The binder covers a mixed patch on a ribosomal protein of the eL8/eL30/eS12/Gadd45 family from Mycoplasmatota. A helix presents lysines and exposed aromatic side chains, then runs into a loop and a short strand. An arginine from a neighboring helix sits at the edge.

Target: MKNKENILNVLGLSYRARKLVTGYDPVLRVLRANKVDLVFIASDASDRTKDTFSKKCFFYNVPVNYSFNCDELSNSLGKKLVKIVAVCDKGFYSVINKLIEVN

Starting antibody Fv: VH: EVQLQQSGPELEKPGASVKISCMASGYTFTLSNMNWVKQSNGKSLEWIGNILTGSGRIRYNQKFKDKATLTVDKSSSTAYMQLKSLTSEDSAVYYCARFIFDDETDDADVYWGQGTSVTVSS VL: DIVMTQSPATLSVTPGDRVSLSCRASQSILSFLHWYQQKSHESPRLLIKYATESVIPSRFSGSGSGSDFTLSINSVEPEDVGVYYCQNLWETPYTFGSGTKLEIK

Co-folded model of the target and the binder:
Amino acid sequence: MKNKENILNVLGLSYRARKLVTGYDPVLRVLRANKVDLVFIASDASDRTKDTFSKKCFFYNVPVNYSFNCDELSNSLGKKLVKIVAVCDKGFYSVINKLIEVN
Amino acid sequence: EVQLQQSGPELEKPGASVKISCMASGYTFTLSNMNWVKQSNGKSLEWIGNILTGSGRIRYNQKFKDKATLTVDKSSSTAYMQLKSLTSEDSAVYYCARFIFDDETDDADVYWGQGTSVTVSS
Amino acid sequence: DIVMTQSPATLSVTPGDRVSLSCRASQSILSFLHWYQQKSHESPRLLIKYATESVIPSRFSGSGSGSDFTLSINSVEPEDVGVYYCQNLWETPYTFGSGTKLEIK
């Protein structure tokens, strides 16, 4: 993926704008509330985590991206041990999705 | 009992539009992910797209994004698929398939309608 | 798009046989695969969800994960005649395999 740095930068901006939700339980809550436009699951997340969130995202019609590992996601947000990220804003989703598709 | 009743067979001319209905019963309609599938020549299955019946959130197969439009009417528990600009390539049996998911138990199921035959005369 | 390759295209069997149907994905889909049975002039029905979870008891079982999946029929009965499809549930489009037709000799 050639636009990885640009995507991570937009995630950082989205986080500072309070348009991201991170963590297992918080992301489940916003998925159930239909507030999520895109989920990132760390490529090195456990199979159980990938299974759980991929099933929920499938059902809620939320696209999933697996292209980033835990370190990449965590560093982009200035956090540690970030394995699940939910984008909860259509504007930021649109920008990110355009970067994914152009790559 | 979960049941899906689709509208009857359609015979159309090239260039026309058709709207297929899929009426659901036997489960809370707004807790479904309604999928649409094309079956050509009685064998080939193609996923068209799906619609989350509670929120209206839709995903399309890119191949069908300019052909099909998915909608729901919560008051009648009915999902619809409109096919536009029909050609002979659109002649097929179209199914609705209701994906049900219990978010508490992660239990899932899939129920299919009886199919709607669409024939486009050339 | 994820390509789902089913083999064989047709399987001719004798009642009582144990048979296996193959489905291979062009990339890993973990266990995100459903198996369906479609009898003549009927709509498909779900047999196996998420690669291994049987919906209908007993003779049908699913196995595999990643990119290689198998549907096993313990002891084929005449009513099992039909076409069997696998479907990718990992990412859109949620593609189907081309099917395996099961027939009685």
């Amino acid at each position: 993926m050639k636009n990885k740095e640009n995507i991570l930068n937009v995630l950082g901006l989205s986080y500072r704008a309070r348009k991201l939700v991170t963590g297992y339980d918080p992301v489940l809550r916003v998925l159930r509330a239909n507030k999520v436009d895109l989920v990132f699951i760390a490529s090195d997340a456990s199979d159980r985590t990938k299974d759980t969130f991929s099933k929920k995202c499938f059902f809620y019609n939320v696209p999933v991206n697996y292209s980033f590992n835990c370190d990449e996601l965590s560093n982009s947000l200035g956090k540690k041990l970030v394995k699940i990220v939910a984008v909860c804003d259509k504007g930021f989703y649109s920008v990110i999705n355009k970067l994914i598709e152009v790559n | 009992e979960v049941q899906l009743q689709q509208s009857g067979p359609e015979l159309e001319k090239p260039g026309a539009s058709v709207k297929i209905s899929c009426m659901a019963s036997g489960y809370t309609f707004t807790l479904s992910n309604m999928n649409w599938v094309k079956q050509s020549n009685g064998k080939s299955l193609e996923w068209i797209g799906n619609i989350l019946t509670g929120s209206g959130r839709i995903r399309y197969n890119q191949k069908f994004k300019d052909k099909a439009t998915l909608t729901v009417d919560k008051s009648s528990s009915t999902a619809y698929m409109q096919l536009k600009s029909l050609t002979s390539e659109d002649s097929a049996v179209y199914y609705c398939a209701r994906f049900i998911f219990d978010d508490e138990t992660d239990d899932a199921d899939v129920y299919w309608g009886q199919g709607t035959s669409v024939t486009v005369s050339s | 798009d994820i390509v789902m390759t089913q083999s064989p295209a047709t399987l001719s069997v004798t009642p009582g046989d144990r048979v296996s149907l193959s489905c291979r994905a062009s990339q890993s889909i973990l266990s995100f695969l459903h198996w369906y049975q479609q009898k003549s002039h009927e709509s498909p029905r779900l047999l196996i969800k998420y690669a291994t979870e049987s919906v209908i008891p007993s003779r049908f079982s699913g196995s595999g994960s990643g990119s290689d999946f198998t549907l096993s029929i313990n002891s084929v009965e005449p009513e099992d005649v039909g076409v069997y499809y696998c479907q990718n549930l990992w990412e859109t489009p949620y593609t189907f395999g081309s099917g395996t037709k099961l027939e009685i000799k």

Every structure and every effect on binding described here comes from computation, not from experiment. Numbering runs sequentially along each chain, not by an antibody scheme. Binder residues are marked VH or VL, and unmarked residues belong to the target.

At the start, CDR-H1 and CDR-H2 meet the target around F59, Y60 and N61, while acidic residues in CDR-H3 pair with R32 and K56. VL lies along the helix from K50 to F58 and reaches Y66. The starting design serves as the first lead.

## Trial 1: VH 50 and VL 94

From what the model says, VH N50V + VL Y94E likely diminishes binding severely. In the current lead, VH N50 in CDR-H2 hydrogen-bonds to N61, and VL Y94 in CDR-L3 rests against F58. The variant cannot be placed on the target reliably, so its contacts are unknown. Valine has no polar group to offer N61, and glutamate puts a charge beside a hydrophobic ring, so either could be responsible. Neither is kept.

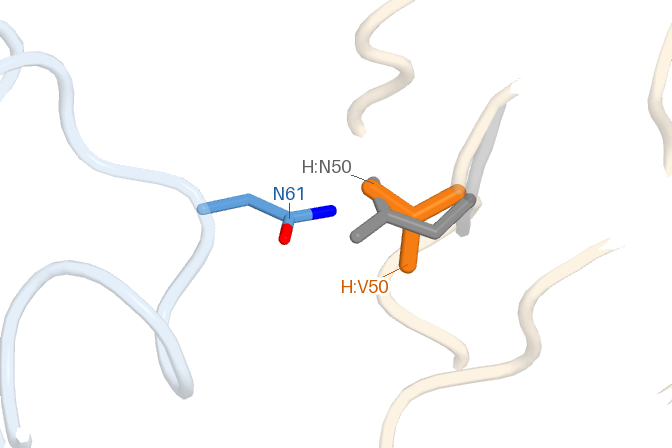
VH N50V beside target N61, with the variant laid onto the earlier design's pose, the old side chain in gray, the new one in orange and the target in blue. Only one of the repeated predictions is pictured each time, with dashes for its possible hydrogen bonds; a bond that most other predictions lack is treated as absent in the text.

## Trial 2: VH 108

In this binder, VH A108V is predicted to boost binding. Neither alanine nor valine at this CDR-H3 position makes lasting contact with the target, and the only change elsewhere is that VL L30 loses touch with K50. The contacts do not explain the gain, although a larger, branched side chain might help support the loop. The variant becomes the current lead.

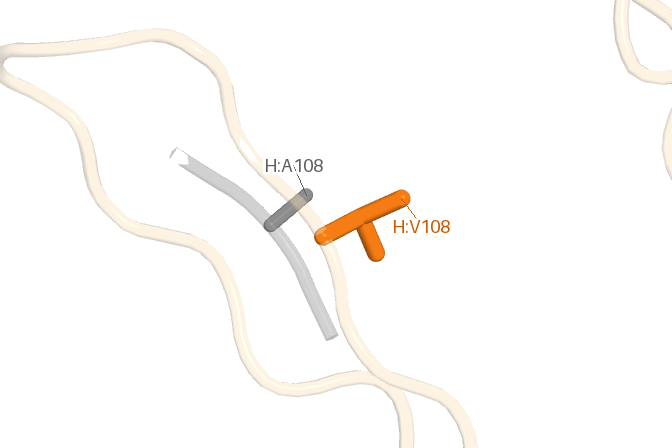
VH A108V, with no target residue near enough to be drawn.

## Trial 3: VH 52 and VL 91

The short version for VH L52Y + VL E91Q: likely better binding. Leucine at VH 52 in CDR-H2 lies against Y60 and N61, and tyrosine keeps both while extending to F59. Its broad ring plausibly suits this partly aromatic, partly polar surface. In CDR-L3, VL Q91 grazes Y66, where the glutamate had no persistent contact, and VH N50 gains a backbone hydrogen bond with N61. This trial alone cannot divide the credit, and both substitutions enter the current lead.

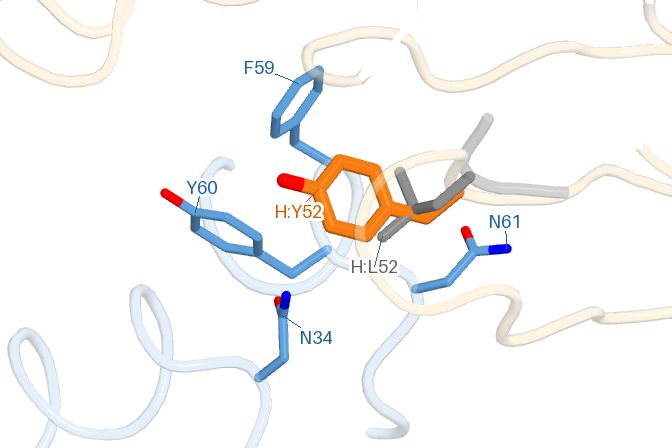
VH L52Y with target N34, F59, Y60 and N61.

## Trial 4: VH 103

Where VH D103T is made, this binder's predicted affinity slips. The CDR-H3 aspartate forms salt bridges with R32 and K56, a backbone hydrogen bond with K56 and a hydrogen bond with Y60. Threonine only brushes K56 and Y60, and nearby VH F101 loses contact with K55. A small neutral side chain seems a poor replacement for a carboxylate between basic residues. The aspartate stays.

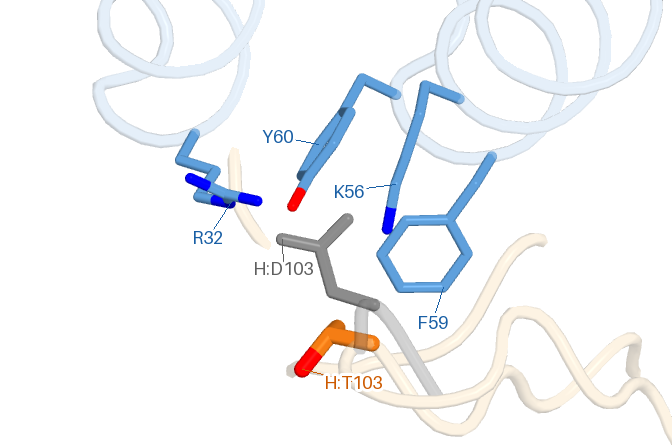
VH D103T among target R32, K56, F59 and Y60.

## Trial 5: VH 54 and VH 101

Binding with VH G54A + VH F101P worsens sharply in the model. The backbone of VH G54 in CDR-H2 hydrogen-bonds to N34, and alanine loses that link. VH F101 in CDR-H3 spreads across K55, K56 and F59, whereas proline reaches only F59. VH N33 also parts from F59, and VH D103 sits less snugly against R32. Both substitutions restrict backbone geometry, so either loop could be the source of the loss. The current lead is unchanged.

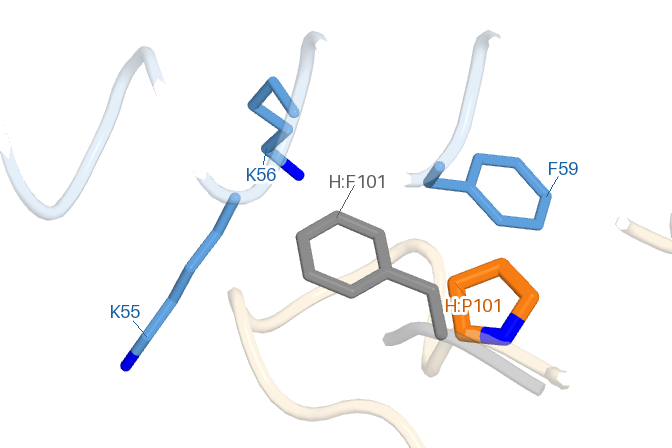
VH F101P next to target K55, K56 and F59.

## Trial 6: VH 33

Carrying VH N33I, the binder is expected to attach to the target about as firmly as before. The CDR-H1 asparagine hydrogen-bonds to N61 and to the backbone of F58 and F59. Isoleucine gives up those bonds but fits against F59 and N61, while VH R57 picks up a hydrogen bond to the backbone of V36. Nonpolar contact and small adjustments nearby may offset the lost polar bonds. The substitution is not adopted here.

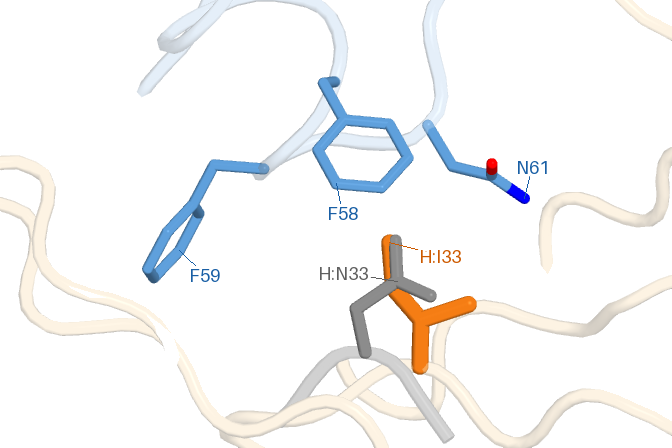
VH N33I with target F58, F59 and N61.

## Trial 7: VH 28 and VH 33

From what the model says, VH T28S + VH N33I likely enhances binding. VH 28 in CDR-H1 stays clear of the target as either threonine or serine. VH I33 again gives up the asparagine's hydrogen bonds, and this time rests only on N61. VH R57 shifts from lying along N61 to lying against V62 and gains hydrogen bonds to the backbone of V36 and Y60, while VH Y52 loses F59.

Since VH N33I alone makes little difference, the serine appears to tip the balance, at least alongside isoleucine. Any such effect is presumably indirect. Both substitutions join the current lead.

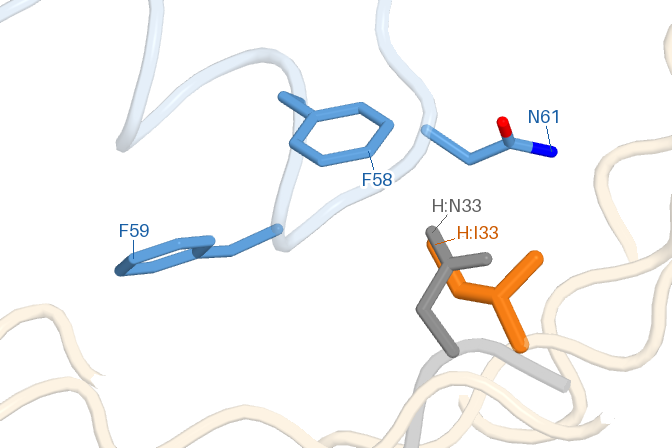
VH N33I and the target residues F58, F59 and N61.

## Trial 8: VH 59 and VL 50

In this binder, VH R59K + VL Y50S greatly reduces predicted binding. VH R59 in CDR-H2 lies across N61 and P63, and lysine hydrogen-bonds to N61 but leaves P63. VL Y50 in CDR-L2 rests against K55, which serine hardly reaches. VH R57 also loses its hold on V62 and the Y60 backbone.

Both substitutions remove a flat group that covers target surface. New hydrogen bonds, including one from VL S31 to D51, apparently do not make up for that. Neither substitution is carried forward.

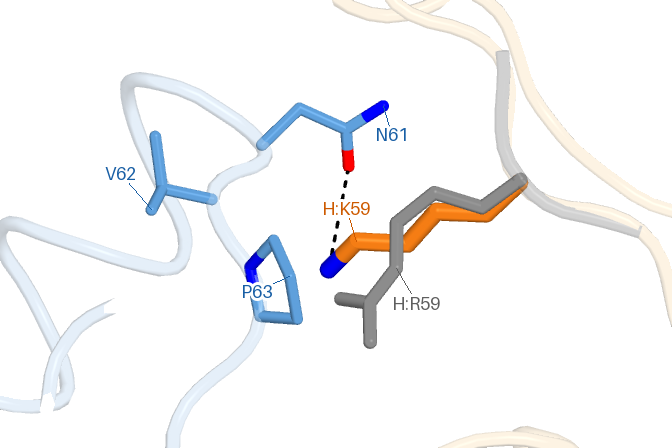
VH R59K near target N61, V62 and P63.

## Trial 9: VH 54 and VH 102

The short version for VH G54H + VH D102A: likely much worse binding. Histidine hydrogen-bonds to N34, which VH G54 only skims in the current lead. Alanine loses the faint contact that VH D102 makes with F59.

CDR-H3 also changes its pairing. VH E104 takes up salt bridges with R32 and K56, while VH D103 loses its bridge to R32 and its backbone bond to K56. The new polar contacts may come at the price of less favorable loop shapes, though the responsible substitution is not isolated. The current lead stands.

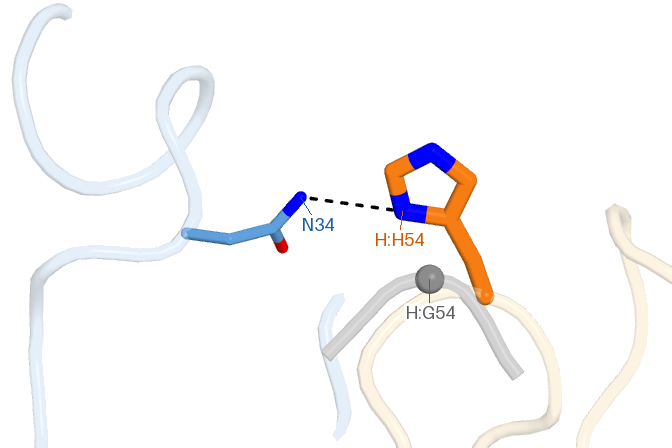
VH G54H beside target N34.

## Trial 10: VH 31 and VH 103

Where VH L31F + VH D103Y is introduced, computed affinity drops. VH 31 in CDR-H1 has no regular target contact before or after. VH Y103 lies against R32, K56, F59 and Y60, hydrogen-bonds to R32 and keeps the backbone bond to K56, but it cannot form the aspartate's salt bridges. VH F99 also loses F58. Together with the threonine result, this suggests that charge matters more than coverage at VH 103, although VH L31F may contribute. Both are set aside.

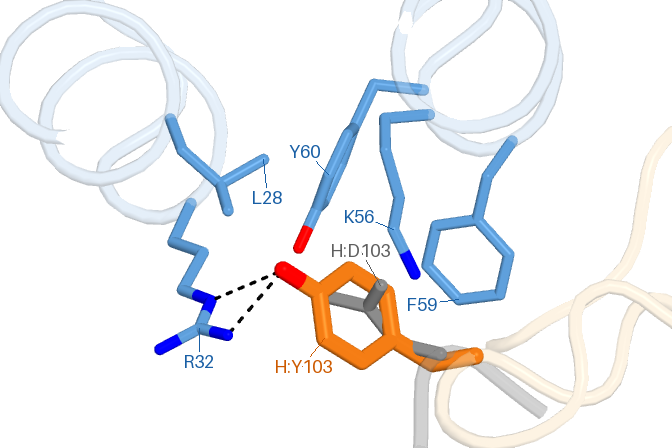
VH D103Y with target L28, R32, K56, F59 and Y60.

## Trial 11: VH 101 and VH 103

Binding with VH F101P + VH D103E is predicted to hold about steady. Proline contacts F58 and F59, just as VH F101 does in the current lead. Glutamate keeps the salt bridge to R32 and the backbone bond to K56 and lies against F59 and Y60, though it loses the K56 salt bridge and the Y60 hydrogen bond.

Retaining an acid seems to be enough in this pairing. The tolerance of proline also casts suspicion on VH G54A in trial 5, although the background differs. The current lead remains as it is.

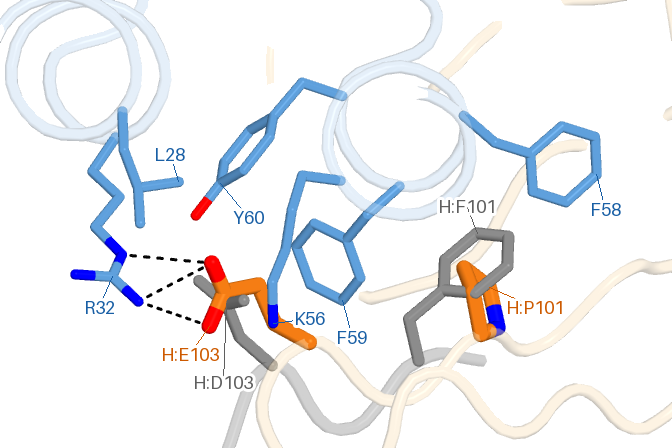
VH D103E and VH F101P with target L28, R32, K56, F58, F59 and Y60.

## Trial 12: VH 52 and VH 103

Carrying VH Y52L + VH D103E, the binder is expected to attach less firmly. Leucine still touches Y60 and N61, but VH S55 comes away from N34 and VH F99 from F58. Glutamate behaves as in the previous trial, bridging to R32 but not to K56. Because it is tolerated there, the loss of the tyrosine is the likelier cause. Neither substitution is retained.

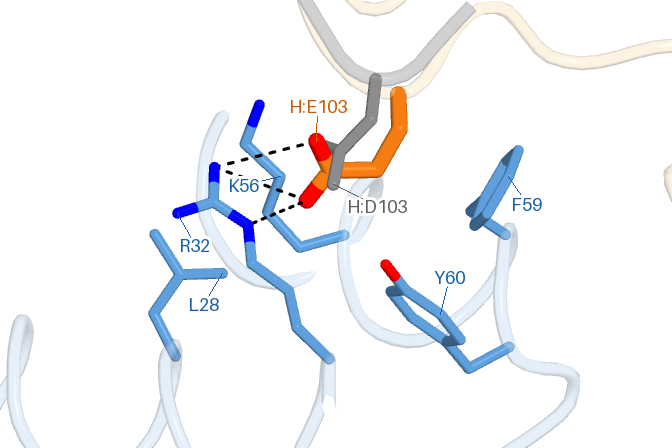
VH D103E among target L28, R32, K56, F59 and Y60.

## Trial 13: VH 52

From what the model says, VH Y52E likely weakens binding. Glutamate keeps the contact with N61 but loses Y60, and VH S55 again separates from N34. The tyrosine ring may both cover Y60 and help hold CDR-H2 against the target, which a flexible charged side chain would do less well. The tyrosine stays.

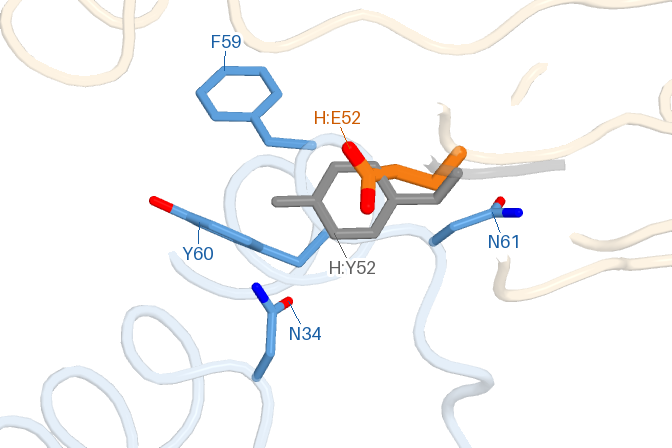
VH Y52E with target N34, F59, Y60 and N61.

## Trial 14: VH 54 and VH 101

In this binder, VH G54T + VH F101Y is computed to reduce binding steeply. Threonine loses the glycine's light touch on N34, and VH S55 loses N34 as well. VH Y101 keeps F59, trades F58 for K55 and hydrogen-bonds to K56, while VH I33 moves from N61 to F58 and F59.

Every variant that replaces VH G54 does much worse in the model, perhaps because this turn needs a backbone shape that glycine adopts most easily. Each includes a second substitution, so this remains an inference. The current lead is kept.

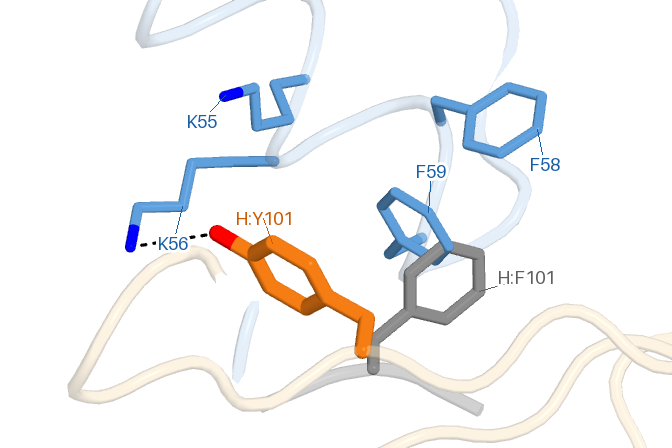
VH F101Y next to target K55, K56, F58 and F59.

## Trial 15: VH 52

The short version for VH Y52L: likely far worse binding. Leucine touches the same residues as tyrosine, Y60 and N61, but its neighbors loosen. VH S55 loses N34, VH R57 loses its bond to the Y60 backbone, and VH D106 loses F59.

This single reversion supports a role for the tyrosine in the gain of trial 3, probably by bracing the surrounding interface. The contacts do not clearly explain why leucine alone fares worse than glutamate, or than leucine paired with VH D103E. The tyrosine is retained.

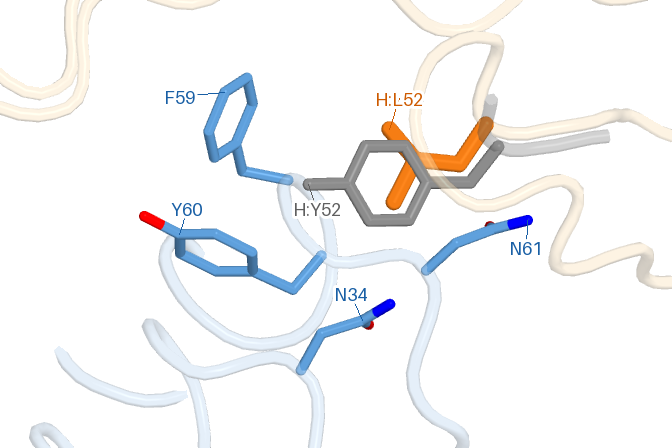
VH Y52L with target N34, F59, Y60 and N61.

## The final design and what the target favors

The best design is the one from trial 7, carrying VH T28S + VH N33I + VH L52Y + VH A108V + VL E91Q. Its interface is modelled with confidence, and it is predicted to bind far better than the starting design.

Final design: VH: EVQLQQSGPELEKPGASVKISCMASGYSFTLSIMNWVKQSNGKSLEWIGNIYTGSGRIRYNQKFKDKATLTVDKSSSTAYMQLKSLTSEDSAVYYCARFIFDDETDDVDVYWGQGTSVTVSS VL: DIVMTQSPATLSVTPGDRVSLSCRASQSILSFLHWYQQKSHESPRLLIKYATESVIPSRFSGSGSGSDFTLSINSVEPEDVGVYYCQNLWQTPYTFGSGTKLEIK

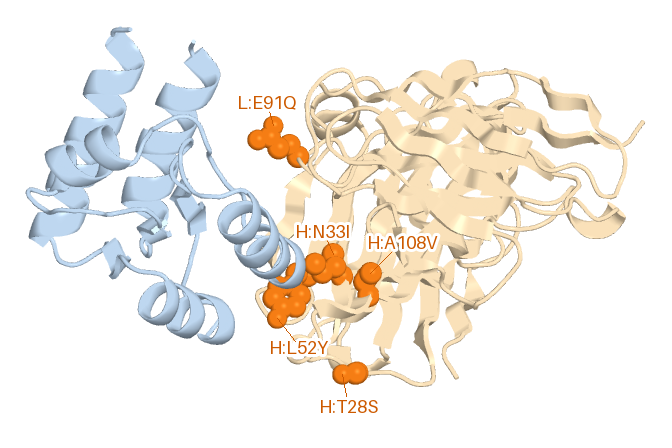
The final complex, with the target in pale blue, the binder in pale orange and the side chains that differ from the start as orange spheres.

Around Y60 and N61, the predictions favor tyrosine at VH 52 over either leucine or glutamate. The best design surrounds it with VH N50 bonding to N61, VH R57 bonding to the target backbone and VH R59 covering P63. VH 33 accepts asparagine or isoleucine, with isoleucine doing best alongside VH S28. Valine is favored at VH 108, despite making no steady contact.

At R32 and K56, the predictions favor an acid at VH 103, with aspartate reaching both and glutamate tolerated alongside VH P101. VH D106 adds a salt bridge to K56. The exposed F58 and F59 are met by nonpolar or aromatic side chains at VH 99, VH 101, VL 89 and VL 94. Aromatic rings at VL 32, VL 50 and VL 90 cover the helix and reach Y66, though none of these positions is tested alone.

The clearest things to avoid are losing the ring at VH 52 and neutralizing VH 103. Evidence from paired substitutions also argues against replacing VH G54, against VH N50V + VL Y94E and against VH R59K + VL Y50S. Several variants gain a hydrogen bond and still do worse in the model, so the predictions favor preserving charge pairing, broad side-chain coverage and loop shape over adding isolated polar contacts.